# Tuning a minibinder against cold shock-like protein CspE

The target was the cold shock-like protein CspE from Portunus trituberculatus.

Target sequence: MSSPTHHTGLVKWYNIKAGYGFIHDQQTGDDVFVHAAGLTRSLKENPPREGEELLLNIRESNKGPEARNVARTLEPSLPPQRAPPKTYEGRCRMMTKITLTA

Starting binder: SSSYWTRREFERMLRRLLREVRKNGGDVDSLIDYIVMAENSYEARLLALYLHETFKSQGKDEVTAAELEAVARRFYRERQRERRRQ

Computed backbone of the complex, before any changes:
């Protein structure tokens, strides 16, 4: 199961509307930028939550390290039984945007 | 290359941030989004993270221009200290 090409990371925060965030890389101890383009489709459809553990690769660039191929470990995401995981996402500005436009 | 802002680059970013506070208010999440979108660089990403960590620890959702400037300048000083340690 373990692959030398992937790290594990804990989501620090992810801004759903703006499509970016930061993941704490458990192998390096660095906080790594992630853009929506670096997420697998399941994570684009059900965005990362603060504190969630994910798999990722590190791509080095002139803008610093960036997380790529970011994925959940085993299961496709399912909404929690609780109605609003959105409290978590509201801190990521999705709640604020809905309030402003509604 | 430089992974660190020069003083000129930092002052330019700071002036833009202060202008944003004047125009649109000091909503922390909006300012962080502005930083990342307006300057897609490593230093901008680190400043965004620094602002998020700093203001969340204080429970602040909005900041004044003075508060923003003080924290941004502290970030810059700390980054310059890190540069010298390397």
């Amino acid at each position: 199961m373990s692959s030398p090409t992937h790290h594990t990371g804990l989501v620090k925060w992810y801004n759903i509307k703006a499509g970016y965030g930061f993941i704490h890389d458990q192998q390096t101890g660095d906080d790594v930028f992630v853009h929506a383009a670096g997420l697998t489709r399941s994570l684009k459809e059900n965005p990362p939550r603060e504190g969630e553990e994910l798999l990722l690769n590190i791509r080095e660039s002139n803008k610093g390290p960036e997380a790529r191929n970011v994925a959940r470990t085993l299961e496709p995401s399912l909404p929690p039984q609780r109605a609003p995981p959105k409290t978590y996402e509201g801190r990521c500005r999705m709640m604020t945007k809905i309030t402003l436009t509604a | 290359s430089s992974s660190y802002w020069t003083r000129r680059e930092f002052e330019r970013m700071l002036r833009r941030l202060l202008r944003e506070v004047r125009k649109n208010g000091g909503d922390v999440d909006s300012l962080i989004d502005y930083i990342v979108m307006a300057e897609n660089s490593y230093e901008a990403r680190l400043l965004a993270l620094y602002l998020h960590e700093t203001f969340k620890s204080q429970g602040k959702d909005e900041v004044t221009a003075a508060e923003l400037e003080a924290v941004a300048r502290r970030f810059y000083r700390e980054r310059q200290r890190e540069r010298r340690r390397q």

All structures and binding outcomes here were computed, and none was measured in an experiment.

## Candidate 1: D29N/A48R

D29N/A48R scored far below the starting design, which remained the incumbent, the best design so far. Binder D29, in helix 2, had no persistent target contact, and A48, in helix 3, only grazed the target's W13. The candidate could not be placed reliably on the target. A long, charged arginine may have crowded a spot where alanine fitted, but the two changes were not separated.

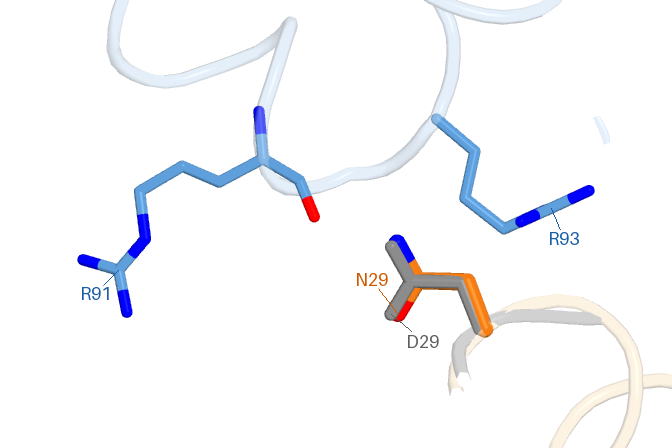
D29N near target R91 and R93, with the candidate overlaid on the earlier pose, the old side chain gray, the new one orange and target residues blue. Throughout, dashed lines are the polar contacts of just the one model drawn; the text follows the consensus of the predictions, so the two can differ.

## Candidate 2: Y42S/H52Q

Predicted binding was sharply reduced by Y42S/H52Q. Both changes removed rings from helix 3: Y42 had lain against the target's K63, G64 and P65, while H52 had both touched and hydrogen-bonded to the target's W13. No dependable binding mode emerged, perhaps because serine and glutamine could not replace those flat contact surfaces.

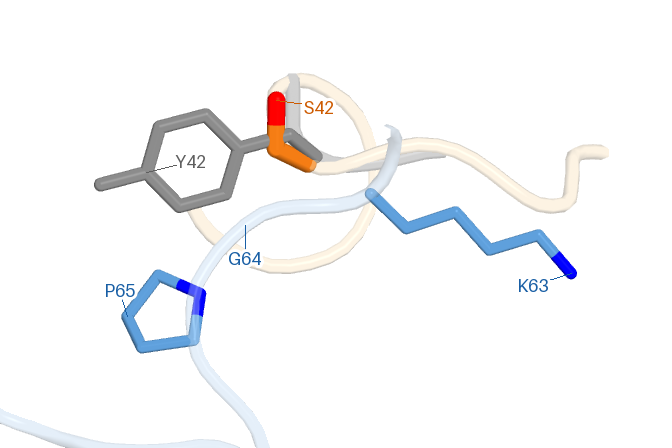
Y42S overlaid on the earlier pose, beside target K63, G64 and P65.

## Candidate 3: M37Y/N40E

M37Y/N40E was a better predicted binder and became the incumbent. In helix 2, M37 had touched the target's A18, whereas Y37 rested against the target's Y20. Binder residue 40, in the following loop, kept its contact with the target's K63. The pose shifted, and the backbone of binder D33 gained a hydrogen bond to Y20. Aromatic contact and a negative charge near lysine were both plausible benefits, although E40 formed no modelled salt bridge.

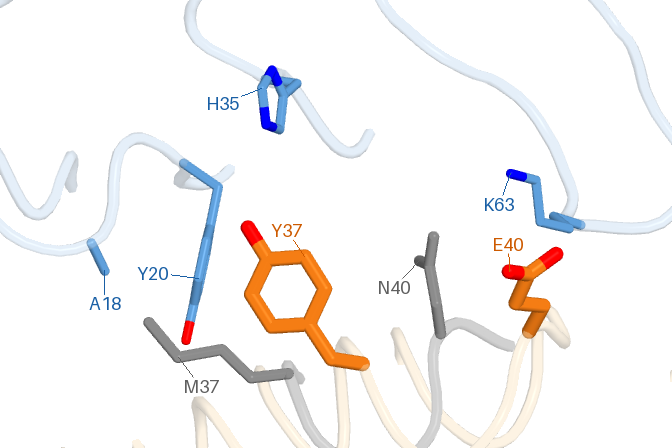
M37Y and N40E with target A18, Y20, H35 and K63.

## Candidate 4: R45S/H52Y

R45S/H52Y was predicted to be strongly deleterious. Binder R45, in helix 3, had contacted the target's F22, F33 and K63 and formed a salt bridge with its E66, despite the like charge on K63. Serine offered neither the reach nor the charge for this, and tyrosine at 52 put a larger ring where histidine had met the target's W13. The model found no convincing placement, and the incumbent stood.

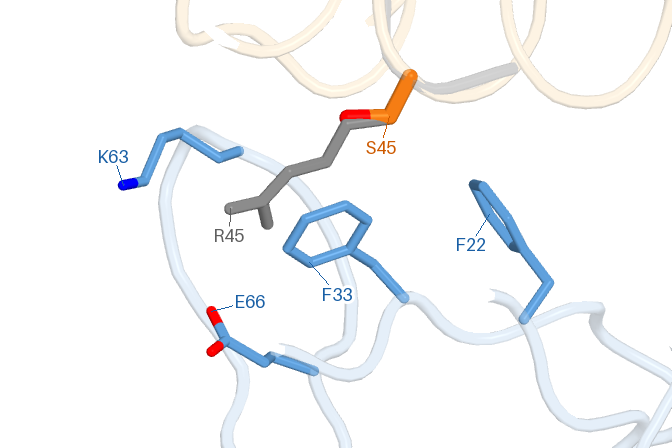
R45S overlaid on the earlier pose, with target F22, F33, K63 and E66.

## Candidate 5: D33E/Y42R

With D33E/Y42R, predicted binding fell steeply. Binder D33, in helix 2, had hydrogen-bonded to the target's Y20 through both side chain and backbone; the longer glutamate merely touched it. R42 kept the contact with target G64 and made a backbone-to-backbone hydrogen bond with K63, but lost the tyrosine's packing against K63 and P65. In the shifted pose, binder Y37 gained hydrogen bonds to target H35 and the A18 backbone, apparently too little to compensate.

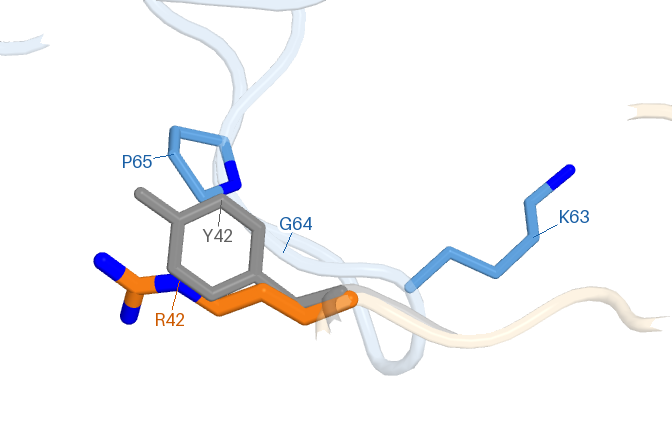
Y42R with target K63, G64 and P65, the old binder overlaid on the new pose.

## Candidate 6: Y37F/L49Q

Y37F/L49Q left predicted binding essentially unchanged and was not kept. F37 met the target's Y20 as tyrosine had, suggesting that the hydroxyl mattered little in this pose. In helix 3, L49 had sat against the target's W13, F22 and D31; Q49 retained F22 and hydrogen-bonded to the other two. The site therefore seemed to accept an amide as well as a hydrocarbon.

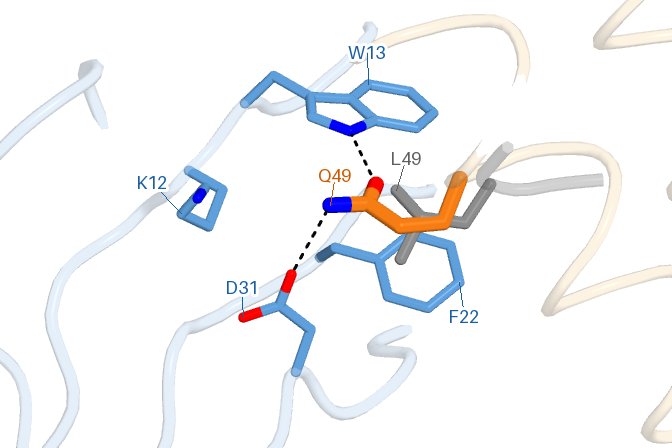
L49Q among target K12, W13, F22 and D31.

## Candidate 7: R45V/H52L

R45V/H52L was a much poorer predicted binder, and its position on the target was unresolved. Valine could not reproduce the arginine's salt bridge to target E66, and leucine could not supply the histidine's hydrogen bond to target W13. Hydrophobic side chains alone seemed insufficient, even beside the target's exposed aromatic rings.

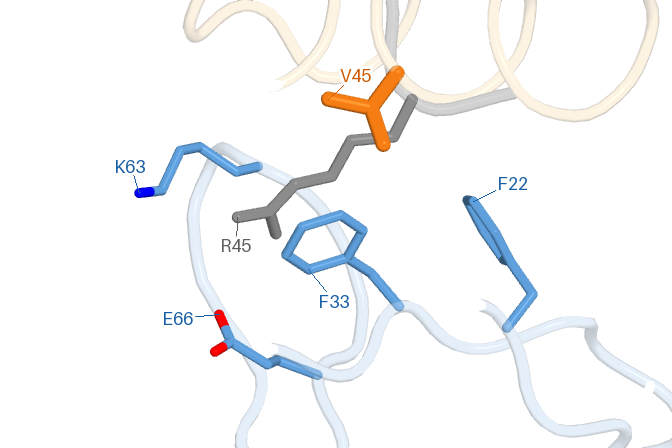
R45V overlaid on the earlier pose, facing target F22, F33, K63 and E66.

## Candidate 8: I32L/R73Y

Predicted binding was improved by I32L/R73Y, and both changes were carried forward. In helix 2, I32 had leaned on the target's Y20, while L32 only brushed Y20 and W13. Binder position 73, in helix 4, made no lasting target contact with either side chain. As the pose moved, binder Y37 gained contact with target H35 and a hydrogen bond to the A18 backbone, and binder L49 lost its contact with W13. The changed residues' own contacts did not explain the gain, which may have been indirect.

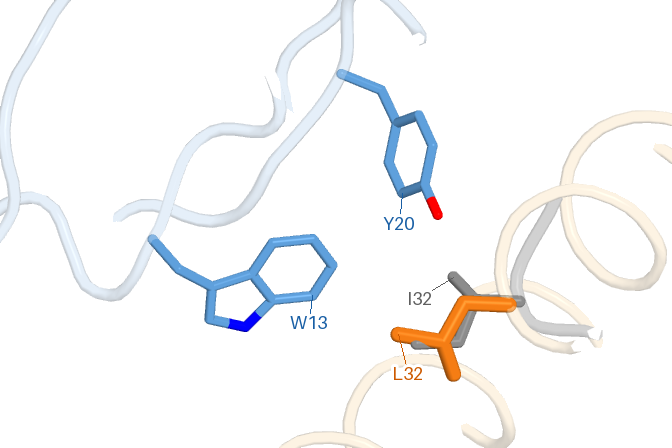
I32L beside target W13 and Y20.

## Candidate 9: L32I/R45Q

L32I/R45Q scored far below the new incumbent. I32 regained its contact with the target's Y20. Q45 lay against the target's F22 and F33 but lost the K63 contact and the E66 salt bridge. The binder shifted, with its Y42 trading packing against K63 for hydrogen bonds to the target backbone, and its Y37 leaving H35. Since earlier incumbents had carried isoleucine at 32, losing the arginine was the likelier cause.

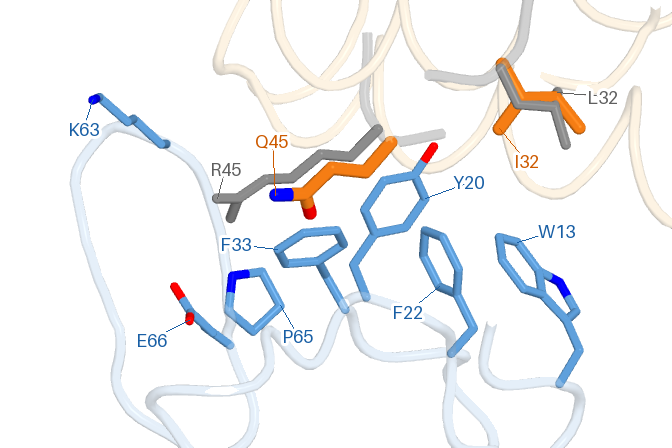
R45Q and L32I with target W13, Y20, F22, F33, K63 and E66.

## Candidate 10: L49N/Q58R

L49N/Q58R was predicted to be beneficial and took over as incumbent. L49 had touched the target's F22 and D31; N49 kept F22 and hydrogen-bonded to D31 and W13. Binder residue 58, further along helix 3, had no regular target contact before or after. The pose adjusted, giving the binder's L32 backbone a hydrogen bond to target Y20, while binder H52 lost its bond to W13.

An amide suited this partly polar site, but Q49 had bonded to the same partners in candidate 6 without a net gain. Asparagine's shorter reach, R58 or the different surrounding sequence could have made the difference.

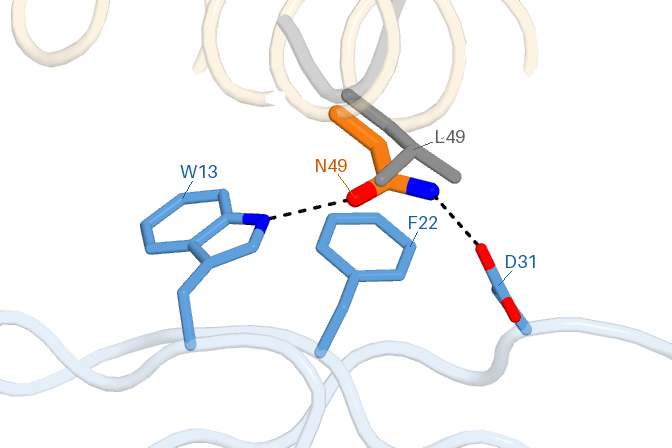
L49N with target W13, F22 and D31.

## Candidate 11: E40A/H52L

E40A/H52L reduced predicted binding. A40 retained only a glancing contact with the target's K63, while L52 still lay against the target's W13. In the altered pose, binder L32 touched W13 but lost its backbone hydrogen bond to Y20, and binder N49 lost its bond to W13. Either change might have unsettled these neighbouring interactions, and neither was kept.

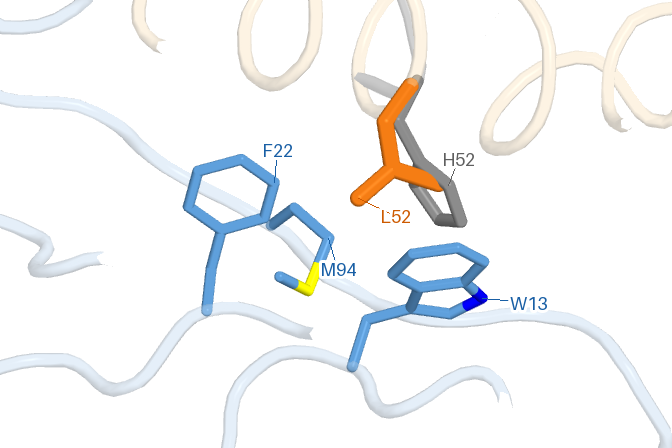
H52L with target W13, F22 and M94, the old binder overlaid on the new pose.

## Candidate 12: L32R/H52N

L32R/H52N proved a far poorer predicted binder. R32 preserved the backbone hydrogen bond to target Y20 and added contact with W13, which N52 also touched, as histidine had. Binder D33 even gained a hydrogen bond to target N15, and binder R45 a contact with F22. These contacts did not account for so large a drop.

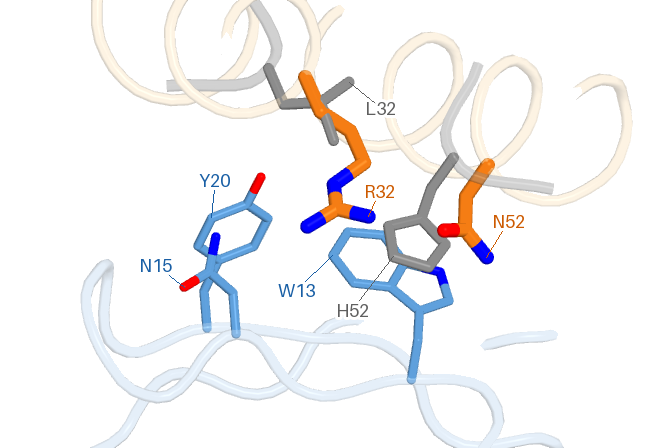
L32R and H52N near target W13, N15 and Y20.

## Candidate 13: L32I/E40N

L32I/E40N was predicted to be neutral, so the incumbent stayed. I32 rested against the target's Y20 in place of the leucine's backbone hydrogen bond, and N40 touched the target's K63 as glutamate had. Both changes restored starting residues. Unless their effects cancelled, neither leucine at 32 nor a negative charge at 40 was essential, which further implicated R45Q in the predicted loss of candidate 9.

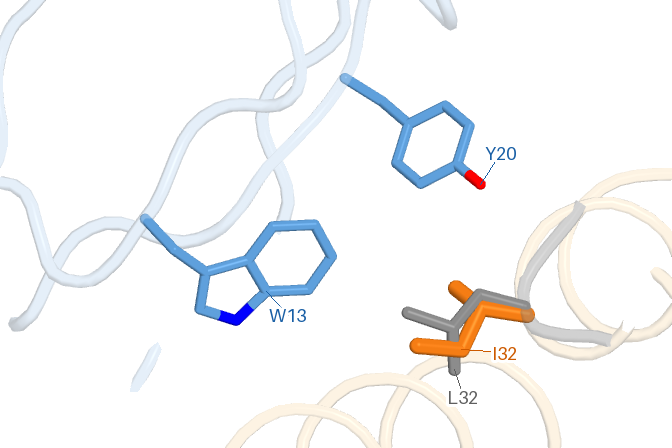
L32I next to target W13 and Y20.

## Candidate 14: L32Y/S41D

Predicted binding dropped heavily with L32Y/S41D, and no trustworthy complex was obtained. The L32 backbone had been hydrogen-bonded to the target's Y20, and binder S41, in the loop, had just reached the target's K63. A bulky ring at 32 may have hindered the approach of helix 2, or aspartate may have disturbed the loop despite the nearby lysine.

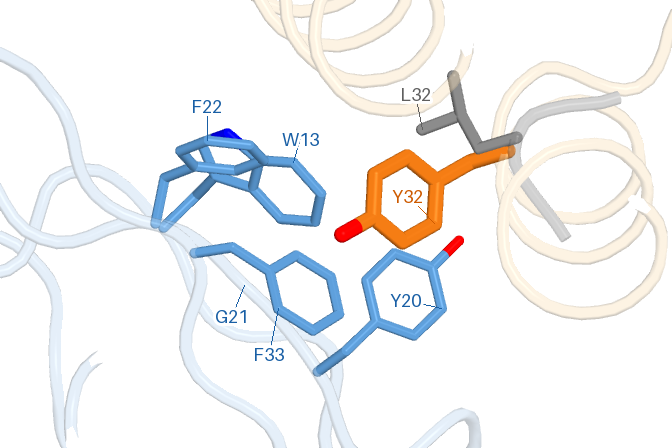
L32Y overlaid on the earlier pose, with target W13, Y20, G21, F22 and F33.

## Candidate 15: L32A/E53Y

L32A/E53Y was also predicted to be severely deleterious, leaving the binding mode uncertain. Binder E53, in helix 3, had formed a salt bridge with the target's K12, which tyrosine could not maintain. Alanine removed most of the side chain at 32 and may have loosened the support for helix 2 near target Y20. Their separate costs remained unknown.

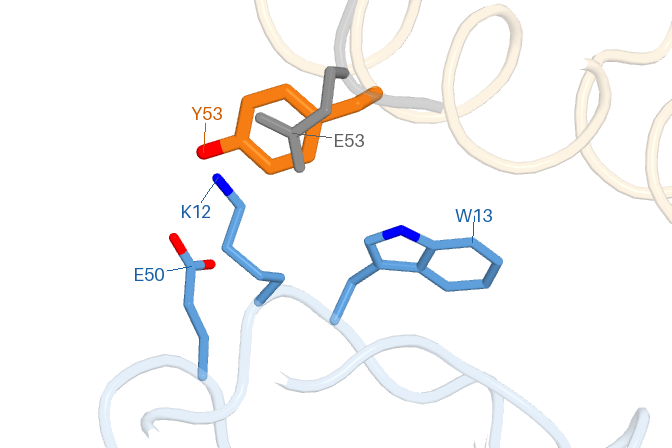
E53Y overlaid on the earlier pose, near target K12, W13 and E50.

## Candidate 16: R45V/H52V

R45V/H52V scored far below the incumbent and gave no credible arrangement of the two proteins. The changes removed the arginine that spanned target F33, K63 and E66 and the histidine ring against target W13. Valine was probably too short for either role, and its branching near the backbone is generally unfavourable in a helix.

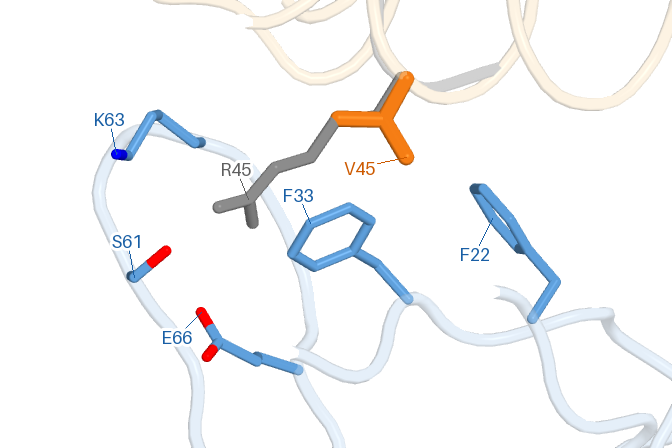
R45V overlaid on the earlier pose, with target F22, F33, S61, K63 and E66.

## What the predictions favor

The best design was candidate 10, carrying I32L/M37Y/N40E/L49N/Q58R/R73Y. It was a far better predicted binder than the start, and its interface was modelled with confidence.

Final binder: SSSYWTRREFERMLRRLLREVRKNGGDVDSLLDYIVYAEESYEARLLANYLHETFKSRGKDEVTAAELEAVAYRFYRERQRERRRQ

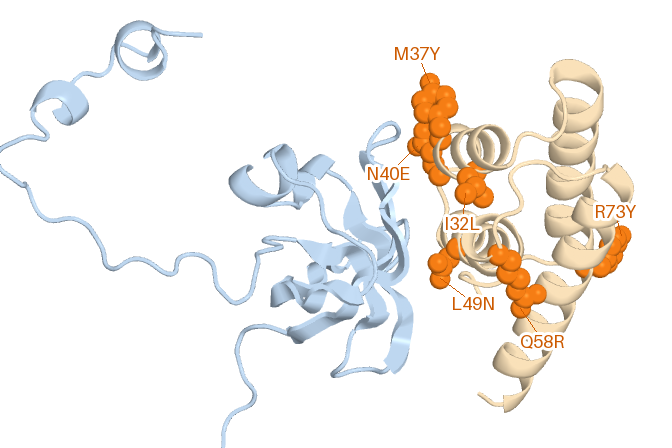
The whole final complex, with the target pale blue, the binder pale orange and side chains that differ from the start as orange spheres.

The predictions favored covering the target's aromatic surface while pairing with the polar groups around it. On binder helix 2, that meant leucine or isoleucine at 32, a short hydrogen-bonding aspartate at 33 for target Y20, and the compact, hydrophobic V36 against Y20 and F33, although V36 was never varied. Tyrosine and phenylalanine both appeared acceptable at 37, as did glutamate and asparagine at 40, beside target K63.

On helix 3, the models favored the Y42 ring against target K63, G64 and P65, and the long, positive R45 reaching across F33 to E66. They also favored a small amide at 49 between target W13, F22 and D31, histidine at 52 against W13, and an acidic residue at 53 for K12.

Every candidate that replaced binder R45 or H52 had reduced predicted binding, making those the clearest changes to avoid. Replacing Y42, D33 or E53, or placing arginine, tyrosine or alanine at 32, also accompanied large predicted losses. Because all changes came in pairs, these preferences remained inferences about the individual positions.